# Side-chain replacements in a minibinder against a Paraferrimonas DUF3630 protein

The target was a DUF3630 domain-containing protein from Paraferrimonas, possibly a single domain of it: MKLTCQLDQQQGTLSLAGDLPDYDDFSDFGERLTQALEIRVVERQSGADRHQWSLDFEGSRLRLHFEGYSSAVWFELEDRSETELLSYLGRRIEGGLSL

The starting binder had 94 residues: SIEKEIEKVKEEIGEVLAKVWELFKEIEAKGLDPKKVKELKKRVHDIVKHLNKLLKDEEKAKNEEELKKILEEMKKDLEELEEIQKEKEEILKQ

The predicted pose of the binder on its target:
Amino acid sequence: MKLTCQLDQQQGTLSLAGDLPDYDDFSDFGERLTQALEIRVVERQSGADRHQWSLDFEGSRLRLHFEGYSSAVWFELEDRSETELLSYLGRRIEGGLSL
Amino acid sequence: SIEKEIEKVKEEIGEVLAKVWELFKEIEAKGLDPKKVKELKKRVHDIVKHLNKLLKDEEKAKNEEELKKILEEMKKDLEELEEIQKEKEEILKQ
């Protein structure tokens, strides 16, 4: 995966850019991404044009979003104060998941 | 301008899709009419695929006439999404 990240501390989000999946490919992408980051997937929801996965990383809750109209993928914190978690994930992802 | 109208319609489409998503979640949490919900999901999915094609066509458009055609197709998709939003709101009224 060759991805870059953009952190938004105010919104508590980490947006991904680069070679992103489409709607049909998202599930494989999400499984590979969460497995590589060692994040537990708690629940998977799929709508007509998007996916929303509830995640648990070492006791911290967040969501992984896919939106098909804009082809956007992002993480969203449940607790916005945990922005260091997003900074960590961003570094792992931009490092080619070799961290 | 035609470009500004396209951008306005794009924004409106995004807003309706977000509302449609939230309505889907509410309907599913209440267990309402699962057969109709599946049908509506299919309609939205197909509309979004068509919208993605229109967005690619916009990047390649060479003149105002092609942009006007794209705009009219986007407006038709928006109208269908708004119809779906209304159908979901009616389901929630019981």
């Amino acid at each position: 995966m060759k991805l870059t990240c953009q952190l938004d501390q105010q919104q508590g989000t980490l947006s991904l850019a680069g070679d992103l999946p489409d709607y049909d490919d998202f599930s494989d992408f999400g499984e590979r991404l969460t497995q590589a980051l060692e994040i537990r997937v708690v629940e998977r929801q799929s709508g007509a044009d998007r996916h929303q996965w509830s995640l648990d990383f070492e006791g911290s809750r967040l969501r992984l979003h896919f939106e098909g109209y804009s082809s956007a993928v992002w993480f969203e914190l449940e607790d916005r104060s945990e922005t260091e978690l997003l900074s960590y994930l961003g570094r792992r992802i931009e490092g080619g998941l070799s961290l | 301008s035609i470009e500004k109208e396209i951008e306005k319609v794009k924004e409106e489409i995004g807003e309706v899709l977000a509302k449609v998503w939230e309505l889907f979640k509410e309907i599913e949490a209440k267990g309402l009419d699962p057969k109709k919900v599946k049908e509506l999901k299919k309609r939205v999915h197909d509309i979004v695929k068509h919208l993605n094609k229109l967005l690619k066509d916009e990047e390649k458009a060479k003149n105002e006439e092609e942009l006007k055609k794209i705009l009219e197709e986007m407006k038709k998709d928006l109208e269908e999404l708004e119809e779906i939003q209304k159908e979901k709101e009616e389901i929630l009224k019981q």

The site comprised helical target residue Y23, a strand-and-loop stretch from Q45 to Q52, and a loop around G68 and Y69. Binder helices 1 and 2 faced it, with I13, L17, L51 and L55 gathered around target Y69. Binder W21, K41, V44, H45 and V48 lined the strand-and-loop stretch.

All structures were predicted, and every outcome reflects a model's assessment of the interface, not a measurement.

## A18->Q and H45->L

The first mutant, A18->Q with H45->L, ranked lower than the starting design. In helix 1, A18 had only grazed target R50, whereas H45 in helix 2 had rested against target Y23 and hydrogen-bonded to the backbone of target A48. Leucine's side chain cannot form that bond, a plausible cost, although the model could not place this mutant reliably.

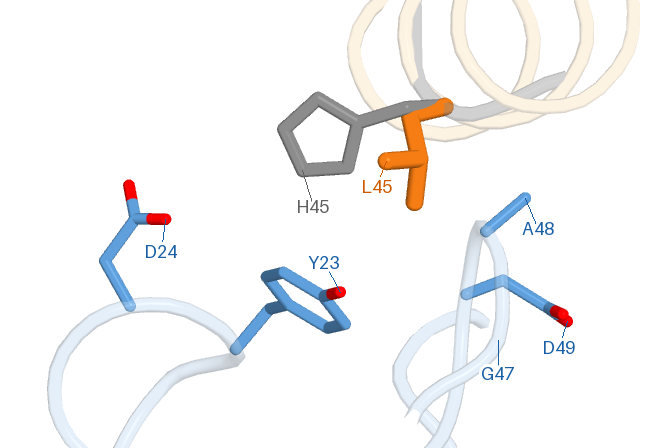
H45->L overlaid on the starting pose, with the old side chain gray, the new one orange and target residues, including Y23 and A48, blue. The close-ups each come from a single predicted structure, whose polar contacts are dashed; the text follows the consensus of the predictions, so the two can differ.

## V44->Y and H45->L

Predicted binding was weaker when V44->Y accompanied H45->L. In helix 2, V44 had sat against target A48, where a tyrosine ring may be too bulky. With no dependable pose and the histidine also gone, the cause stayed open.

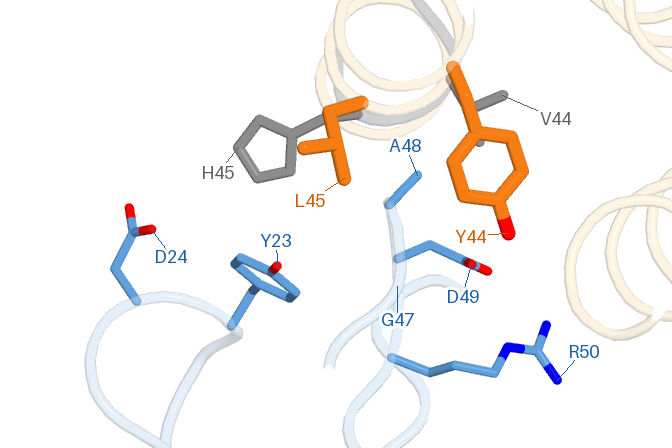
V44->Y and H45->L overlaid on the starting pose, near target Y23 and A48.

## K25->Q and L51->V

Combining K25->Q and L51->V gave a mutant that underperformed in silico. K25 in helix 1 had brushed target Q45 and Q52, while L51 in helix 2 had leaned on target Y69. The shorter valine might not reach that ring, but the binding geometry was too uncertain to tell.

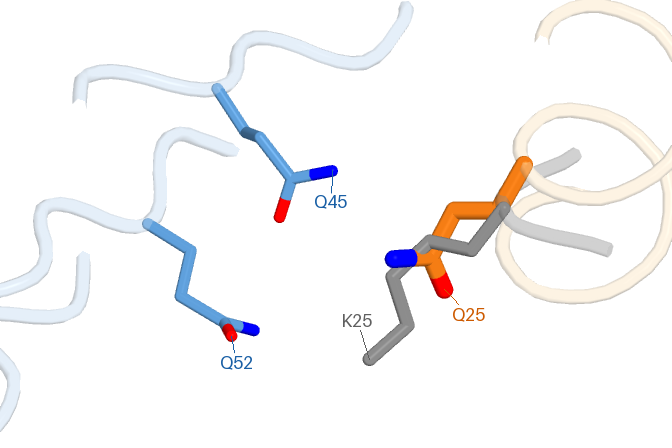
K25->Q beside target Q45 and Q52.

## L17->Y and W21->F

With L17->Y and W21->F, both in helix 1, predicted affinity decreased. L17 had contacted target Y69, and W21 had spanned target G47, R50 and Q52. No trustworthy pose emerged, though phenylalanine may cover too little surface and tyrosine may crowd the space leucine filled.

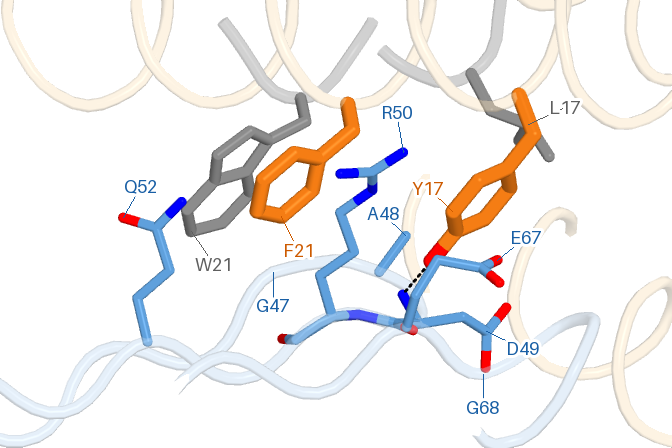
L17->Y and W21->F near target G47, D49, R50 and Q52.

## H45->W and N52->M

The helix 2 replacements H45->W and N52->M made the design less likely to bind, by the model. The original side chains had hydrogen-bonded to the target backbone at A48 and G68, respectively. Larger, greasier residues may have disrupted those bonds, but their placement was unresolved.

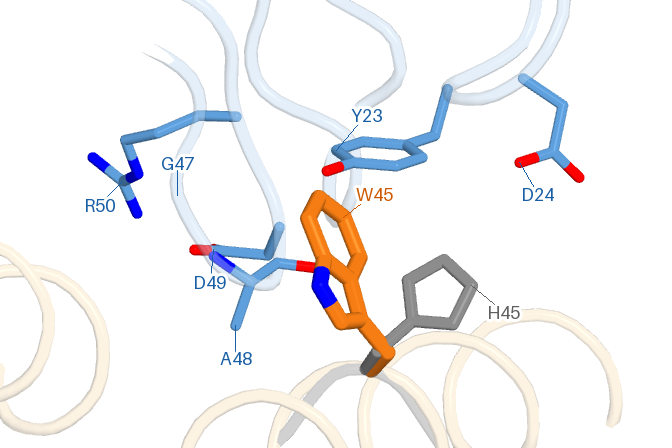
H45->W overlaid on the starting pose, near target Y23 and A48.

## G14->N and N52->S

The mutant carrying G14->N and N52->S ranked lower. G14 in helix 1 had made only glancing contact with target Y69. Serine may be too short to reproduce the bond from binder N52 to target G68, an idea the uncertain pose could not confirm.

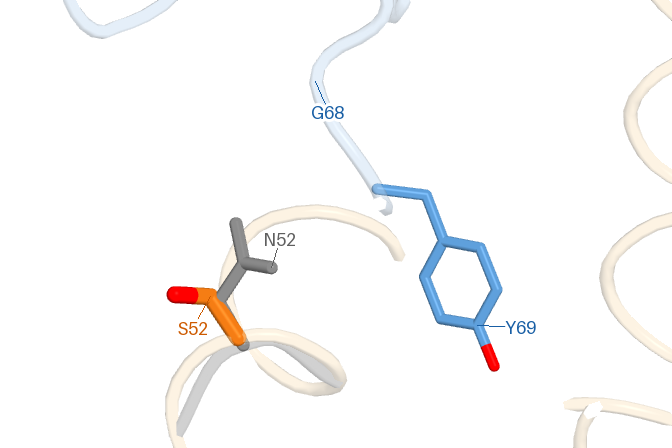
N52->S overlaid on the starting pose, beside target G68 and Y69.

## W21->Q and D57->E

W21->Q together with D57->E weakened predicted binding, leaving the starting design as the running best. D57 in helix 2 had made no lasting target contact, so removing the broad ring over target G47, R50 and Q52 seemed the likelier cause. The model did not settle on a pose.

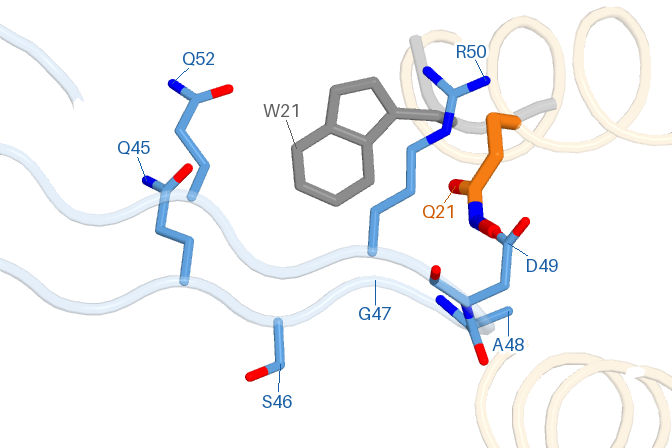
W21->Q facing target G47, R50 and Q52.

## V48->Y and L55->K

After V48->Y and L55->K in helix 2, predicted binding was far stronger, and this mutant became the running best. V48 had contacted target D49, whereas Y48 reached target Y23, D49 and G68, bridging the three parts of the site. K55 still lay against target Y69 and added a hydrogen bond to its backbone. Lysine can do both because its hydrocarbon chain ends in a hydrogen-bond donor.

Elsewhere, binder L17 gained contact with target D49, while binder K10 and N52 lost their hydrogen bonds to target Y69 and G68. Either replacement, or both, could have driven the gain.

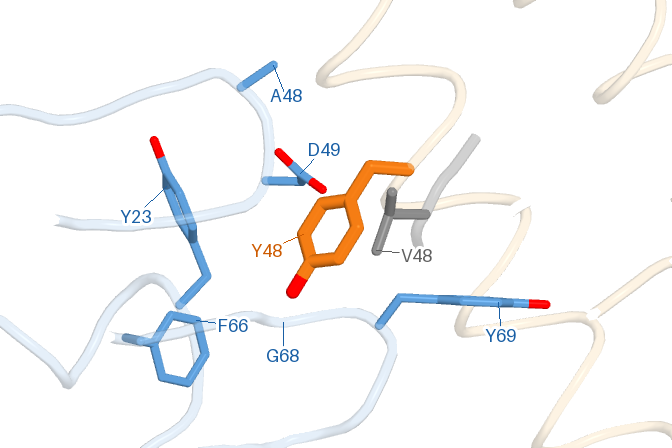
V48->Y among target Y23, D49 and G68.

## G14->K and N52->K

The mutant adding G14->K and N52->K outperformed the running best in silico, and both lysines were kept. G14 and N52 had only skimmed the target loop. Now K14 lay against target Y69, and K52 hydrogen-bonded to target S71 and the backbone of target G68. Lysine's reach may explain the contrast with the earlier asparagine and serine at these positions, although those were tried in a different background.

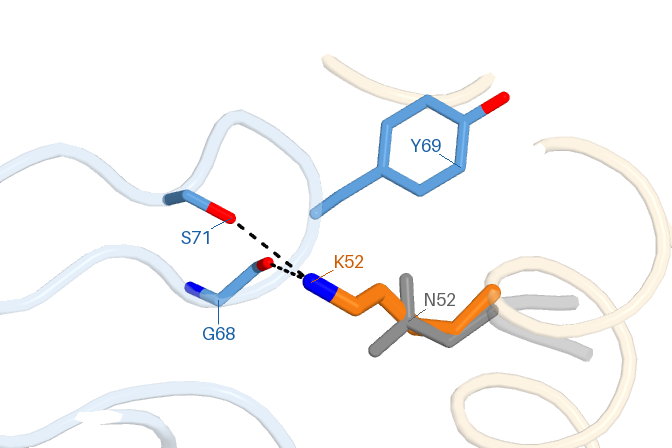
N52->K beside target G68, Y69 and S71.

## K10->Q and I13->V

K10->Q and I13->V in helix 1 left predicted affinity about the same and were not carried forward. Both positions contacted target Y69 before and after, and binder K52 gained contact with it too. This edge of the interface appeared to tolerate modest changes.

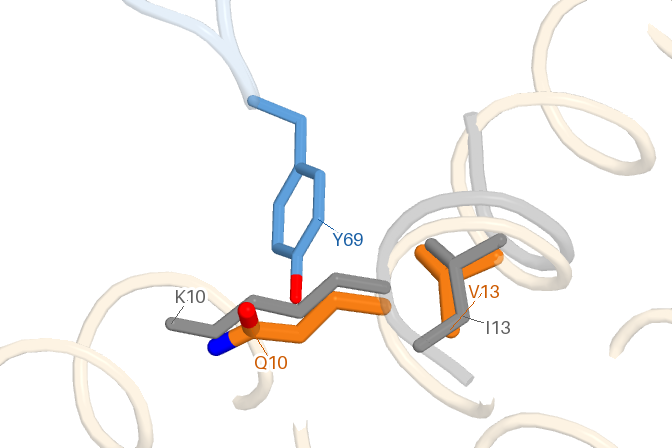
K10->Q and I13->V next to target Y69.

## L17->I and A18->G

Predicted affinity decreased sharply with L17->I and A18->G. I17 kept leucine's contact with target D49 but lost target Y69, while G18, like alanine, scarcely met target R50. In helix 2, binder K41 lost its bond to the target S46 backbone and its packing against target G47 and A48. Isoleucine branches closer to the backbone than leucine, and glycine tends to loosen helices, so either could have disturbed the fit.

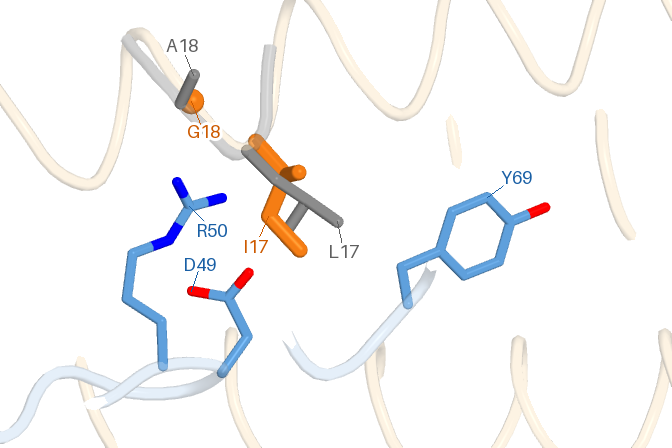
L17->I and A18->G near target D49, R50 and Y69.

## F24->M and H45->N

Pairing F24->M with H45->N lowered the ranking. Position 24 in helix 1 had no consistent target contact either way. N45 still touched target A48 but lacked histidine's bond to that backbone and its contact with target Y23. Binder K41 also lost its hold on target S46 through A48. New hydrogen bonds from binder Y48 to the target backbone at G68 and Y69 evidently did not compensate.

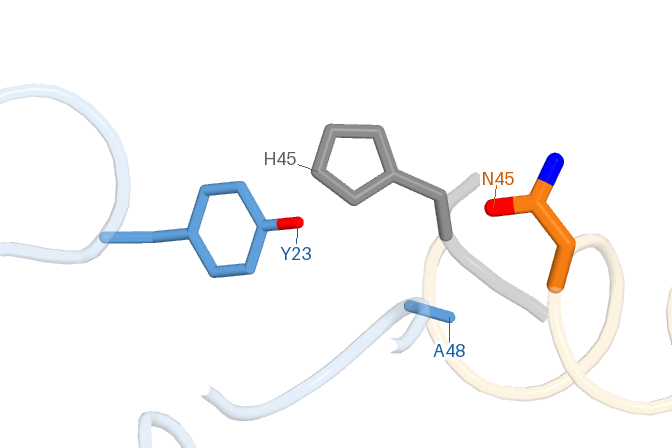
H45->N beside target Y23 and A48.

## K41->R and M74->A

With K41->R and M74->A, predicted binding was essentially unchanged, and the running best stood. R41 retained lysine's contacts and added hydrogen bonds to target Y23 and the backbone of target G47. In helix 3, A74 lost methionine's faint contact with target Y69. Extra hydrogen bonds thus did not guarantee a higher rank.

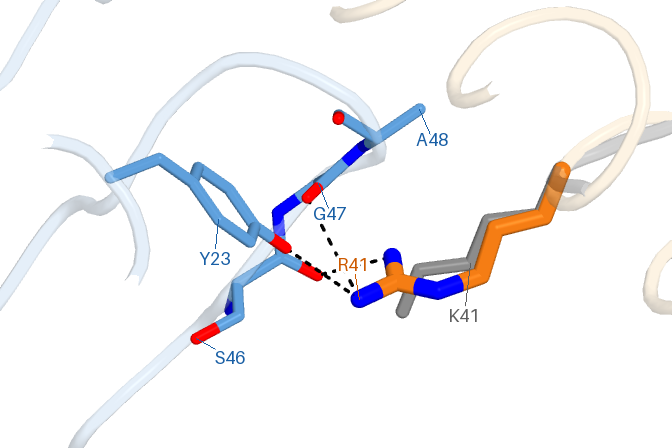
K41->R near target Y23, S46, G47 and A48.

## F24->Y and K88->Y

F24->Y plus K88->Y made the design more likely to bind, by the model, and it became the running best. Unlike phenylalanine, Y24 just reached target S46 and G47. Position 88 in helix 3 had no persistent target contact before or after. These sparse contacts did not explain the gain.

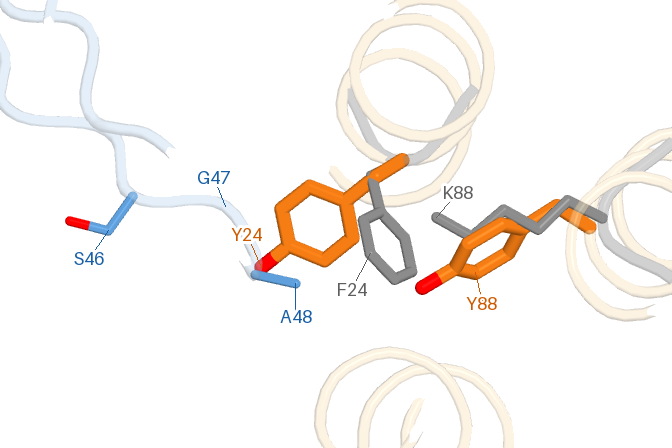
F24->Y and K88->Y, shown with target S46, G47 and A48.

## Y48->E and L51->R

The mutant with Y48->E and L51->R underperformed by a wide margin in silico. Y48 had bridged target Y23, D49 and G68, and L51 had supported target Y69. No reliable pose was found, but glutamate could be repelled by target D49, and arginine would bring charge into a largely nonpolar cluster.

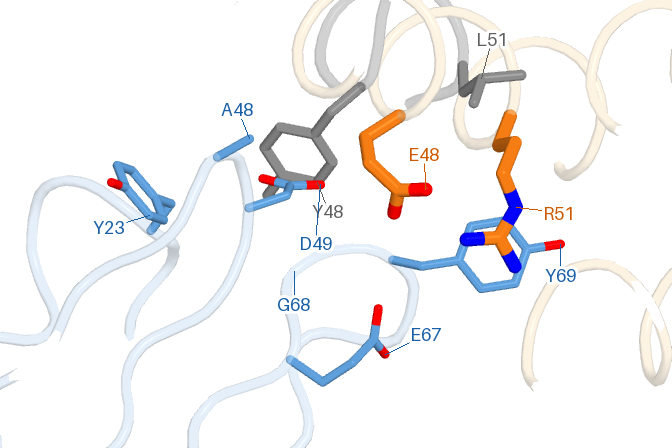
Y48->E and L51->R near target Y23, D49, G68 and Y69.

## L17->K and Y24->D

Predicted binding was much weaker after L17->K and Y24->D. L17 had nestled against target D49 and Y69, while Y24 had lightly touched target S46 and G47. Burying charged groups there may have been costly, though the mutant could not be positioned with confidence.

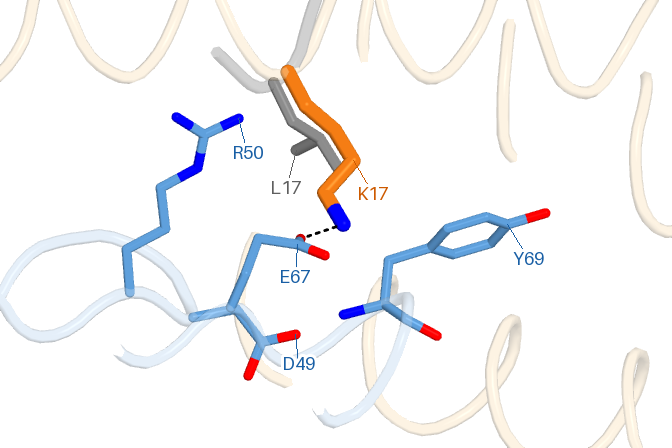
L17->K near target D49 and Y69.

## The final design

The best design overall carried G14->K, F24->Y, V48->Y, N52->K, L55->K and K88->Y. It ranked far higher than the start, and its interface was confidently predicted.

Final sequence: SIEKEIEKVKEEIKEVLAKVWELYKEIEAKGLDPKKVKELKKRVHDIYKHLKKLKKDEEKAKNEEELKKILEEMKKDLEELEEIQKEYEEILKQ

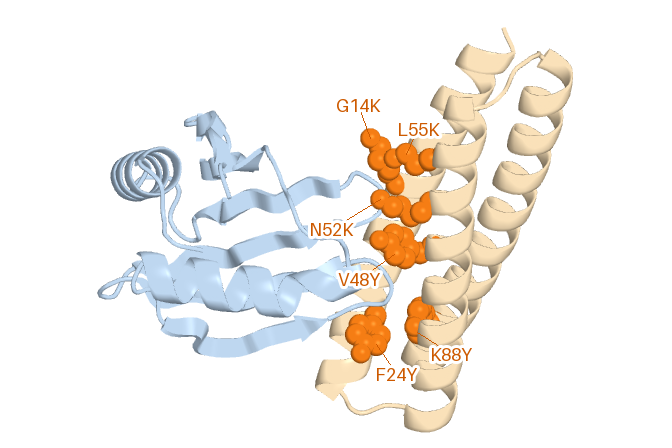
The final complex, with the target pale blue, the binder pale orange and side chains that differ from the start as orange spheres.

## What this target wants from a binder

Replacements always came in pairs, so preferences at single positions are inferences. The predictions favored a large aromatic residue at binder position 48, spanning target Y23, D49 and G68. They also favored surrounding target Y69 with leucines at binder positions 17 and 51, an aliphatic residue at 13 and lysine chains at 14 and 55.

The target's exposed backbone appeared to suit hydrogen-bonding side chains: lysine or arginine at binder position 41, histidine at 45, and lysines at 52 and 55. Binder W21 supplied broad cover over the strand-and-loop stretch and, in the final design, a hydrogen bond to target Q52. Binder Y24 and Y88 were favored together for unclear reasons.

Every mutant that replaced binder L17, W21, H45 or L51 ranked lower, so the predictions favored leaving them intact. They argued most strongly against pairs that put charge at binder positions 17 and 24 or 48 and 51, or that combined isoleucine at 17 with glycine at 18.